# A minibinder interface with the AbiEi antitoxin C-terminal domain-containing protein

The target is a bacterial AbiEi antitoxin C-terminal domain-containing protein.

Target sequence: MHTEMPDIVDTMWFARKDLGLRYPRAAAHRLAQKGELVRLKQGLYIRADRAQDLYVRGQAANRLYGPSYVSFAWALRFYRLIPEDVPHLTSATFKKGKTKRFDTPIGSFFYHDVPQAAYPLSLTFAKDGKKRFLIASPEKALCDELYLKPPLRALKDIPALLFDDMRLDEADFFALDQELLRSLTGAYRSTTLRTFARFLEKKNDRCSSTSL

Starting binder sequence: MTIIEKIRQLLKIAKAIAKAHPELKEFKKLVENLDKEFKEIVEDLPPNHPQYETFFLMIKQRVKAYFKKLRKQ

In silico complex, binder last:
């Protein structure tokens, strides 16, 4: 058996000398016409039989536009912190100055800036065998998502945002690393994240002050 | 100097520090894990891929965070 095609391929893979292809772009185009590849952008393809795999989709997001990491609502759903499927794959960037969108046959990919100071904090790899992609930790993904929200100054509105609008489960939220959450908030210089930091302090005090 | 060469140089320095300070067991593990992750990424990505910048920033941040935590002890 000759070399198996990876889950994600680019034009350079088709131009490999050991494949002997005279017209590598035409070969990739033919496979896409046959439905064996899905074209994500010019020169980048995913195997159609792998397109439903969440880890392959995360790898696609990492390859499509960068530097970037998977984050925001899609990452929160990946960690099962929110109950609803997120139809668009969301990733963080820095210093791009704009939101970027790719519409593909397997869905839309969005890229949103986070502050440069926040960008490298608390990143990890999601892994399934040899498949891996760069993703925010659960705590970082939550902070990134809150960063995208409109400015929120009122401490009393944070629980509604977290538990009603975003529908995080309270037990799951308090199982997150609370010290890490607090340490991350300062990197964003965001009104919402400052209010969230105050909520973290007050909620911990409330939990410590058990009555009843 | 390419971003990959910068990463290799940074990891080389971190490995030298770990070798010179065997008492820093957690730092040795950190450096070993970063080195393994880097080798795996190089297998997956072409040399000029923009994600190498993310990995460079991650290494710098994790090393900085380790020594910041150590100074607080």
């Amino acid at each position: 058996m000759h070399t198996e095609m990876p889950d994600i391929v680019d034009t350079m893979w088709f131009a490999r000398k050991d494949l002997g292809l005279r017209y590598p772009r035409a070969a990739a185009h033919r496979l896409a016409q046959k439905g064996e590849l899905v074209r994500l952008k010019q020169g980048l393809y995913i195997r159609a039989d792998r397109a439903q795999d969440l880890y392959v989709r995360g790898q696609a997001a990492n390859r499509l536009y960068g530097p970037s990491y998977v984050s925001f609502a899609w990452a929160l759903r990946f960690y099962r912190l929110i109950p609803e499927d997120v139809p668009h794959l969301t990733s963080a960037t820095f210093k791009k100055g704009k939101t970027k969108r790719f519409d593909t046959p397997i869905g839309s990919f969005f890229y949103h800036d986070v502050p440069q100071a926040a960008y490298p904090l608390s990143l990890t790899f999601a892994k399934d065998g040899k498949k891996r992609f760069l993703i925010a930790s659960p705590e970082k993904a939550l902070c990134d998502e809150l960063y995208l929200k409109p400015p929120l100054r009122a401490l009393k509105d944070i629980p509604a945002l977290l538990f009603d609008d975003m529908r995080l489960d309270e037990a799951d939220f308090f199982a997150l690393d609370q010290e890490l959450l607090r340490s991350l908030t300062g990197a964003y210089r965001s009104t919402t994240l400052r209010t969230f930091a105050r909520f973290l302090e007050k909620k911990n005090d409330r939990c410590s002050s058990t009555s009843l | 100097m390419t971003i990959i060469e910068k990463i290799r140089q940074l990891l080389k320095i971190a490995k030298a520090i770990a070798k010179a300070h065997p008492e820093l067991k957690e730092f040795k593990k950190l450096v070993e894990n970063l080195d393994k992750e880097f080798k795996e990424i190089v297998e997956d990505l072409p040399p000029n891929h923009p994600q190498y910048e993310t990995f460079f920033l991650m290494i710098k941040q994790r090393v900085k965070a380790y020594f910041k935590k150590l100074r607080k002890q």

All structures and effects on binding are computed rather than measured, with each outcome reflecting how a structure prediction model scores the interface.

## Binder helix 3 and the target surface around Y119

Step 1 makes R62I in helix 3 of the starting binder, which serves as the parent, and the mutant ranks lower. Binder R62 hydrogen bonds to the backbone of L123 in a target strand. Isoleucine has no side-chain donor and finds no stable contact, which probably accounts for the decline. Elsewhere, binder E37 gains a salt bridge to target R132, and binder Q51 loses its hydrogen bond to the target S68 side chain. The parent is kept.

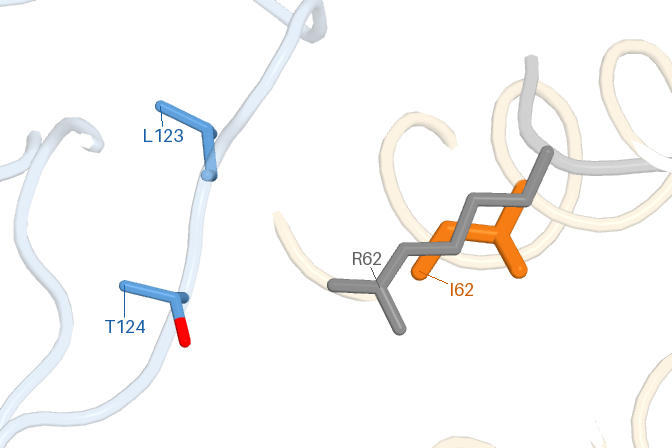
R62I beside target L123 and T124, with the old side chain gray, the new one orange and target residues blue. Here and below, any dashes link polar atoms that lie close in one sampled model; a bond that most other predictions lack is treated as absent in the text.

Step 2, L57R, is expected to give a weaker binder and is discarded. Binder L57 rests against the target aromatics F94 and Y119, whereas arginine retains only F94. A flexible, charged side chain appears to suit this aromatic surface less well than leucine does.

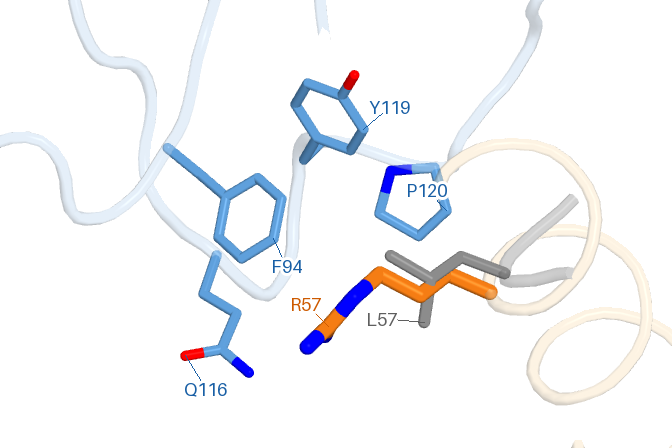
L57R with target F94, Q116, Y119 and P120.

Step 3 tests L57F, which is inferior by the score and is also dropped. Phenylalanine keeps target F94 and Y119 and extends to Q116 and P120. However, binder Q51 loses its hydrogen bonds to the target N62 backbone and S68 side chain. The ring may gain its wider reach by shifting how the helix sits.

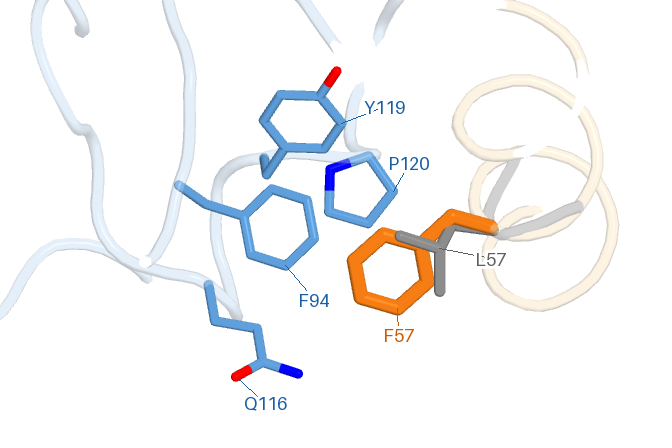
L57F among target F94, Q116, Y119 and P120.

In step 4, E53Q ranks about level with the parent, which stays in place. Both side chains lie against P67 in a target loop, suggesting that this contact needs no negative charge. Binder E40 and P50 lose their packing against target R132 and P67, respectively, at no evident cost.

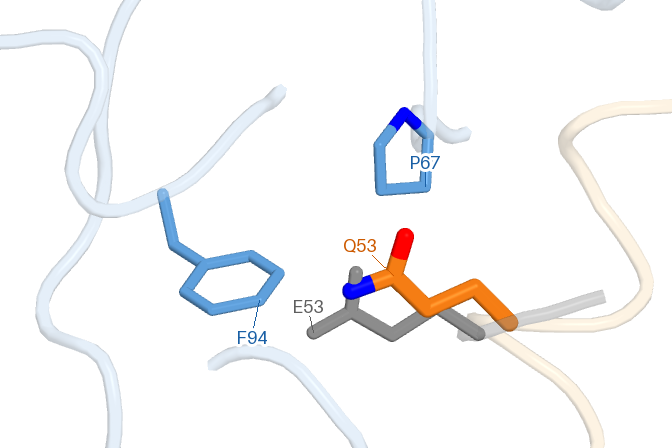
E53Q near target P67 and F94.

Step 5 introduces L57V, and the design ranks far lower, so leucine stays. Valine loses both target F94 and Y119 and meets only P120, while binder Q51 loses its bond to the target S68 side chain. The shorter, β-branched residue probably cannot reach the aromatic pair, so hydrophobicity alone seems insufficient here.

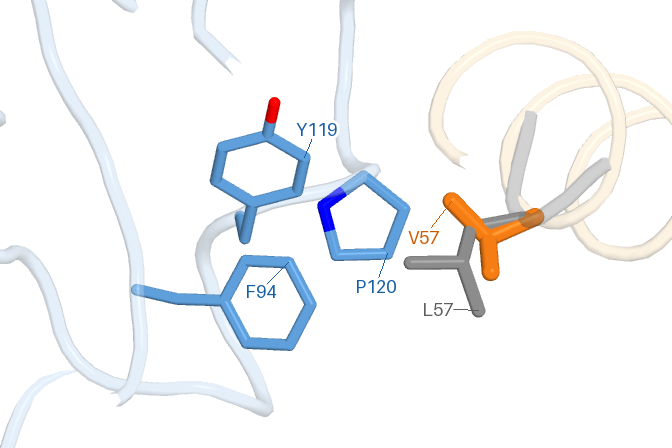
L57V with target F94, Y119 and P120.

Q61N, in step 6, is comparable to the parent by the score and is not adopted. Asparagine is one methylene shorter than glutamine but touches the same target loop residues, P120 and L121. The site apparently accepts an amide of either length.

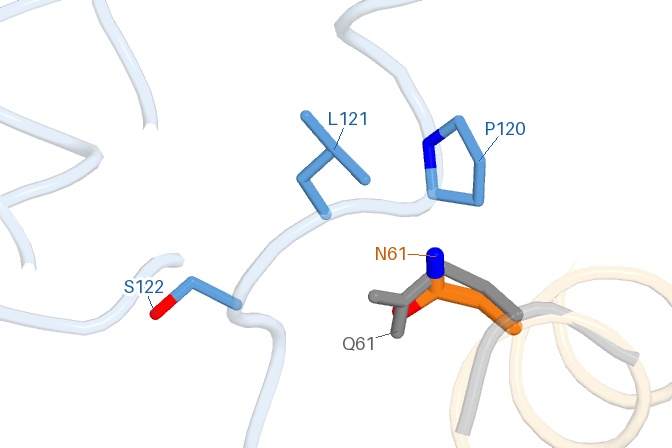
Q61N beside target P120, L121 and S122.

With T54M in step 7, the design is expected to be a much weaker binder, and the parent is retained. Binder T54 sits against target Y119 and L134 and hydrogen bonds to Y119. Methionine adds contacts with target P67, Y69 and L123 but gives up that bond, and binder Q51 loses its bonds to the target N62 backbone and S68 side chain. A long nonpolar residue likely crowds a site suited to a small hydroxyl-bearing one.

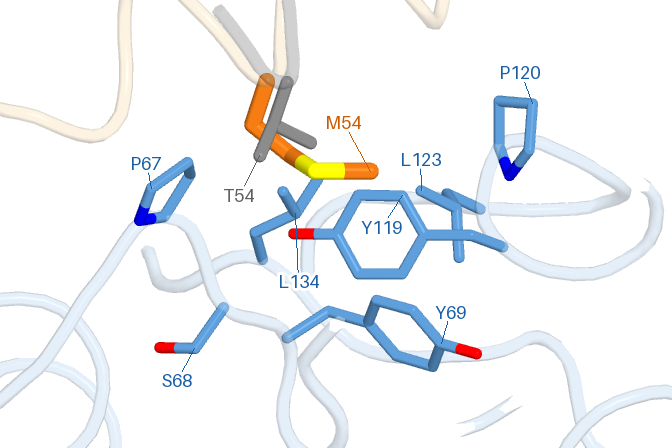
T54M among target residues including P67, S68, Y69, Y119, L123 and L134.

Step 8, L57W, ranks lower and is set aside. Like phenylalanine, tryptophan preserves the contacts with target F94 and Y119 and adds Q116 and P120. Binder Q51 again loses its bond to the target S68 side chain. The two aromatic substitutions together suggest that extra bulk fits poorly here, even when it touches more of the target.

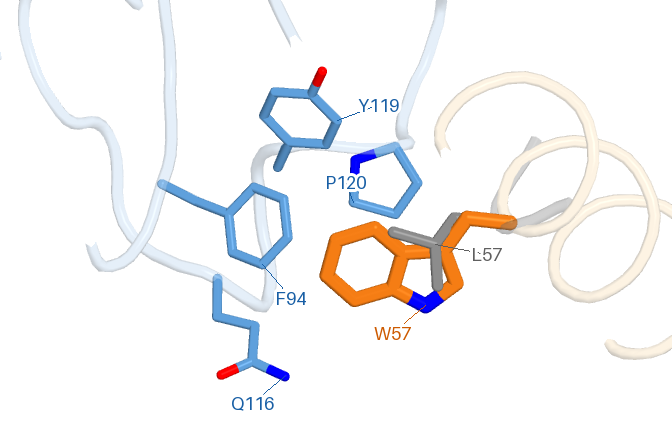
L57W with target F94, Q116, Y119 and P120.

## Binder helices 2 and 3 along the target strands and loops

Step 9 makes E40D in helix 2, leaving the rank essentially unchanged and the parent in place. Aspartate keeps glutamate's salt bridge and packing with R132, on a target strand, although a hydrogen bond from the binder backbone to R132 disappears. That bond seems to contribute little.

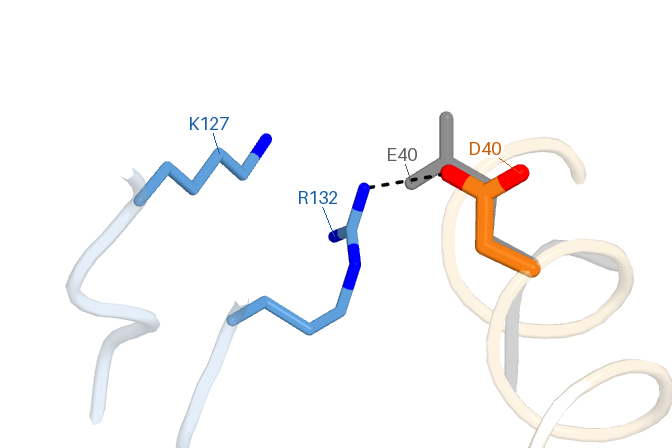
E40D near target K127 and R132.

In step 10, L57E is far inferior by the score and is rejected. Glutamate leaves target F94 and Y119 and only grazes P120, and binder Q51 loses its bonds to the target N62 backbone and S68 side chain. Burying a carboxylate against aromatic rings is probably costly. As with valine, losing both aromatic contacts accompanies a large decline.

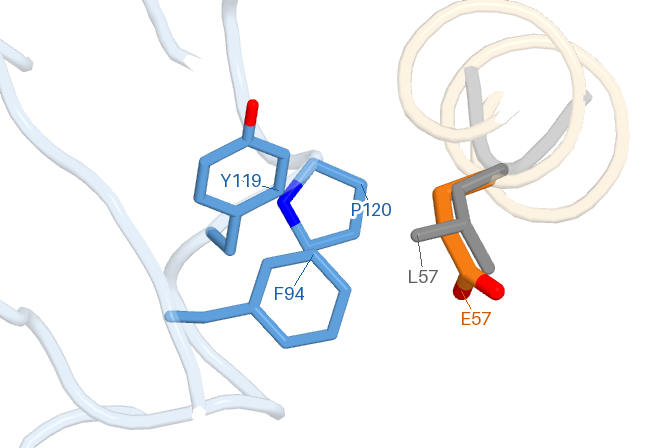
L57E beside target F94, Y119 and P120.

Step 11 tests F55M, which is expected to bind about as well as the parent and is not carried forward. Binder F55 makes only glancing contact with target F125, and methionine has no persistent partner, so there was probably little to lose. Meanwhile, binder E37 gains a salt bridge to target K127, and binder P50 parts from target P67.

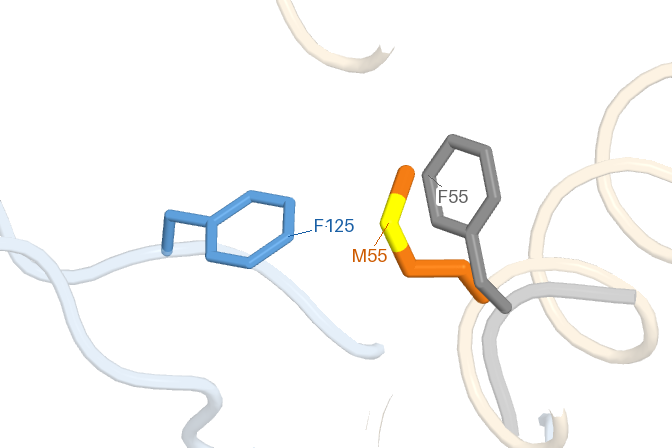
F55M next to target F125.

Step 12, Q61F, ranks below the parent and is dropped. Phenylalanine meets target P120 and L121 just as glutamine does, so the local contacts do not explain the result. Binder Q51 loses its bond to the target S68 side chain, which may reflect a small displacement by the larger ring.

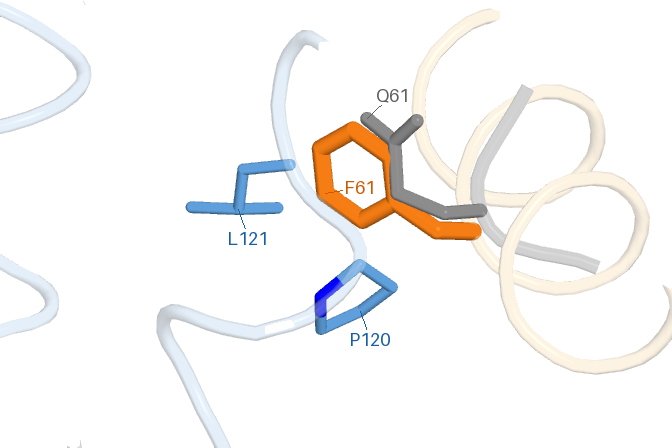
Q61F with target P120 and L121.

In step 13, Q51E ranks about the same as the parent, which is kept. Binder Q51 hydrogen bonds to the target backbone at N62 and S68 and to the S68 side chain. Glutamate exchanges these bonds for a salt bridge with target R132, while binder E40 and P50 lose packing against target R132 and P67, respectively. The new charge pair may offset the losses. The result also cautions against attributing the earlier declines solely to lost Q51 bonds.

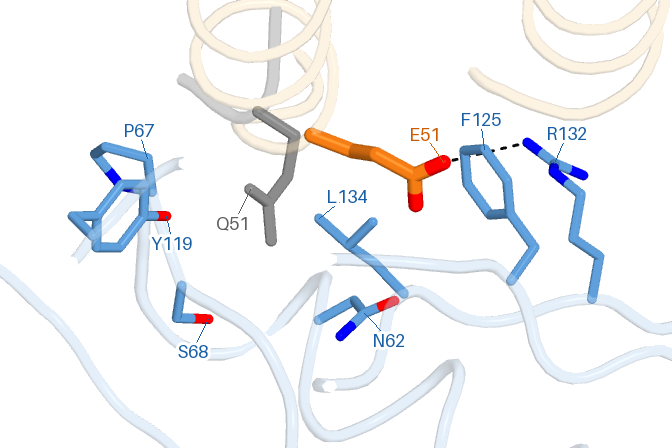
Q51E among target residues including N62, P67, S68 and R132.

## Binder helix 2 and the basic patch around target R132

Step 14 introduces E37D, which is superior by the score and becomes the new parent. Binder E37 lies against target F125. Aspartate maintains that contact and forms salt bridges with both K127 and R132 on the target strands, although binder P50 loses contact with target P67. Because the charge is unchanged, the gain probably comes from geometry, with the shorter side chain holding its carboxylate within reach of both basic groups.

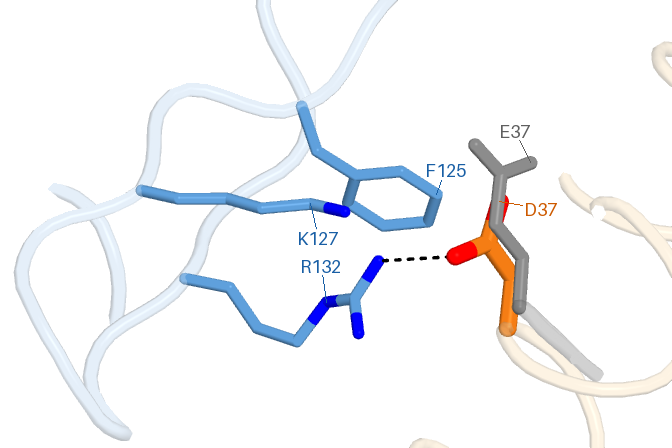
E37D with target F125, K127 and R132.

Step 15 adds E40L to the D37 parent, and the result is expected to be a stronger binder, so it becomes the parent in turn. Leucine gives up the salt bridge to target R132 but still lies along that residue and also reaches K130. Binder M58 gains contacts with target T124 and L134. Lysine and arginine have aliphatic stems that a nonpolar side chain can cover, and with binder D37 already pairing with target R132, an acid at position 40 may be dispensable.

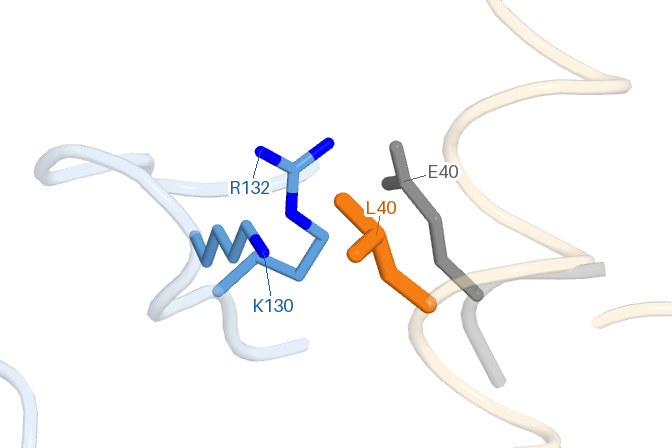
E40L beside target K130 and R132.

## Binder position 51 and the target loop at S68

Step 16 makes Q51E in the parent carrying D37 and L40, where it ranks lower and is not retained. Glutamate loses the hydrogen bonds to target N62 and S68 and the packing against P67 and S68, and touches L134 instead. Unlike in step 13, it forms no salt bridge to target R132, which plausibly leaves those losses uncompensated. Binder D44 now pairs with target R132 and loses its backbone bond to target R63. Binder D37 also loses its bridge to target R132, and binder L40 separates from target K130. A mutation tolerated in one parent can thus be unfavorable in another.

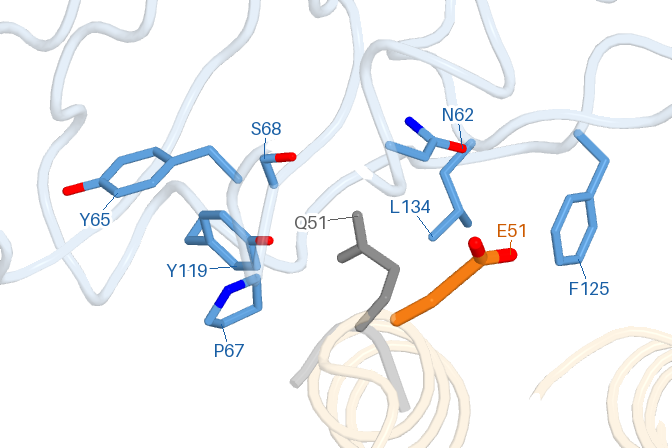
Q51E among target residues including N62, P67, S68 and L134.

## The interface as a whole

The best design is that of step 15, which carries E37D and E40L. It ranks far higher than the starting binder, and its interface is predicted with confidence.

Final binder sequence: MTIIEKIRQLLKIAKAIAKAHPELKEFKKLVENLDKDFKLIVEDLPPNHPQYETFFLMIKQRVKAYFKKLRKQ

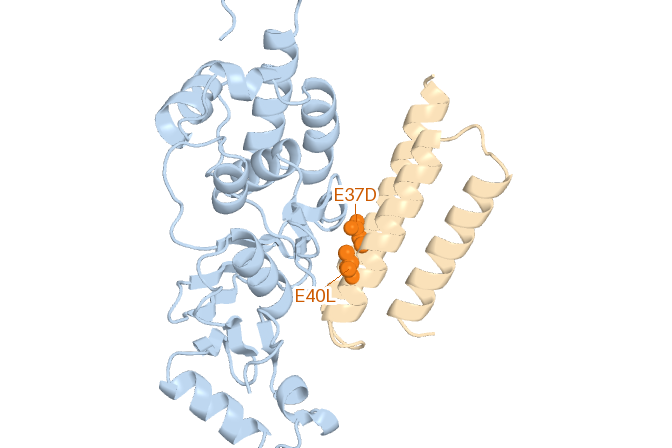
The final complex, with the target pale blue, the binder pale orange and the side chains changed by E37D and E40L as orange spheres.

On binder helix 2, the predictions favor a short acid at position 37, paired with target K127 and R132, and leucine at 40 against target K130 and R132. Nearby, binder I41 covers target F125, while binder D44, L45 and H49 engage target R63, although these positions were not varied.

On helix 3, they favor glutamine at 51 for hydrogen bonds to target N62 and S68, a small hydroxyl-bearing threonine at 54 for target S68 and Y119, and leucine at 57 against target F94 and Y119. Binder M58, also untested, spans target L123, T124, F125 and L134. Arginine is preferred to isoleucine at binder position 62 in the starting design, though it is not among the final contacts. In that same background, positions 53, 55 and 61 tolerate conservative changes.

The substitutions to avoid, by these predictions, are methionine at 54, phenylalanine at 61, a shorter, aromatic or charged residue at 57, and glutamate at 51 once D37 and L40 are present.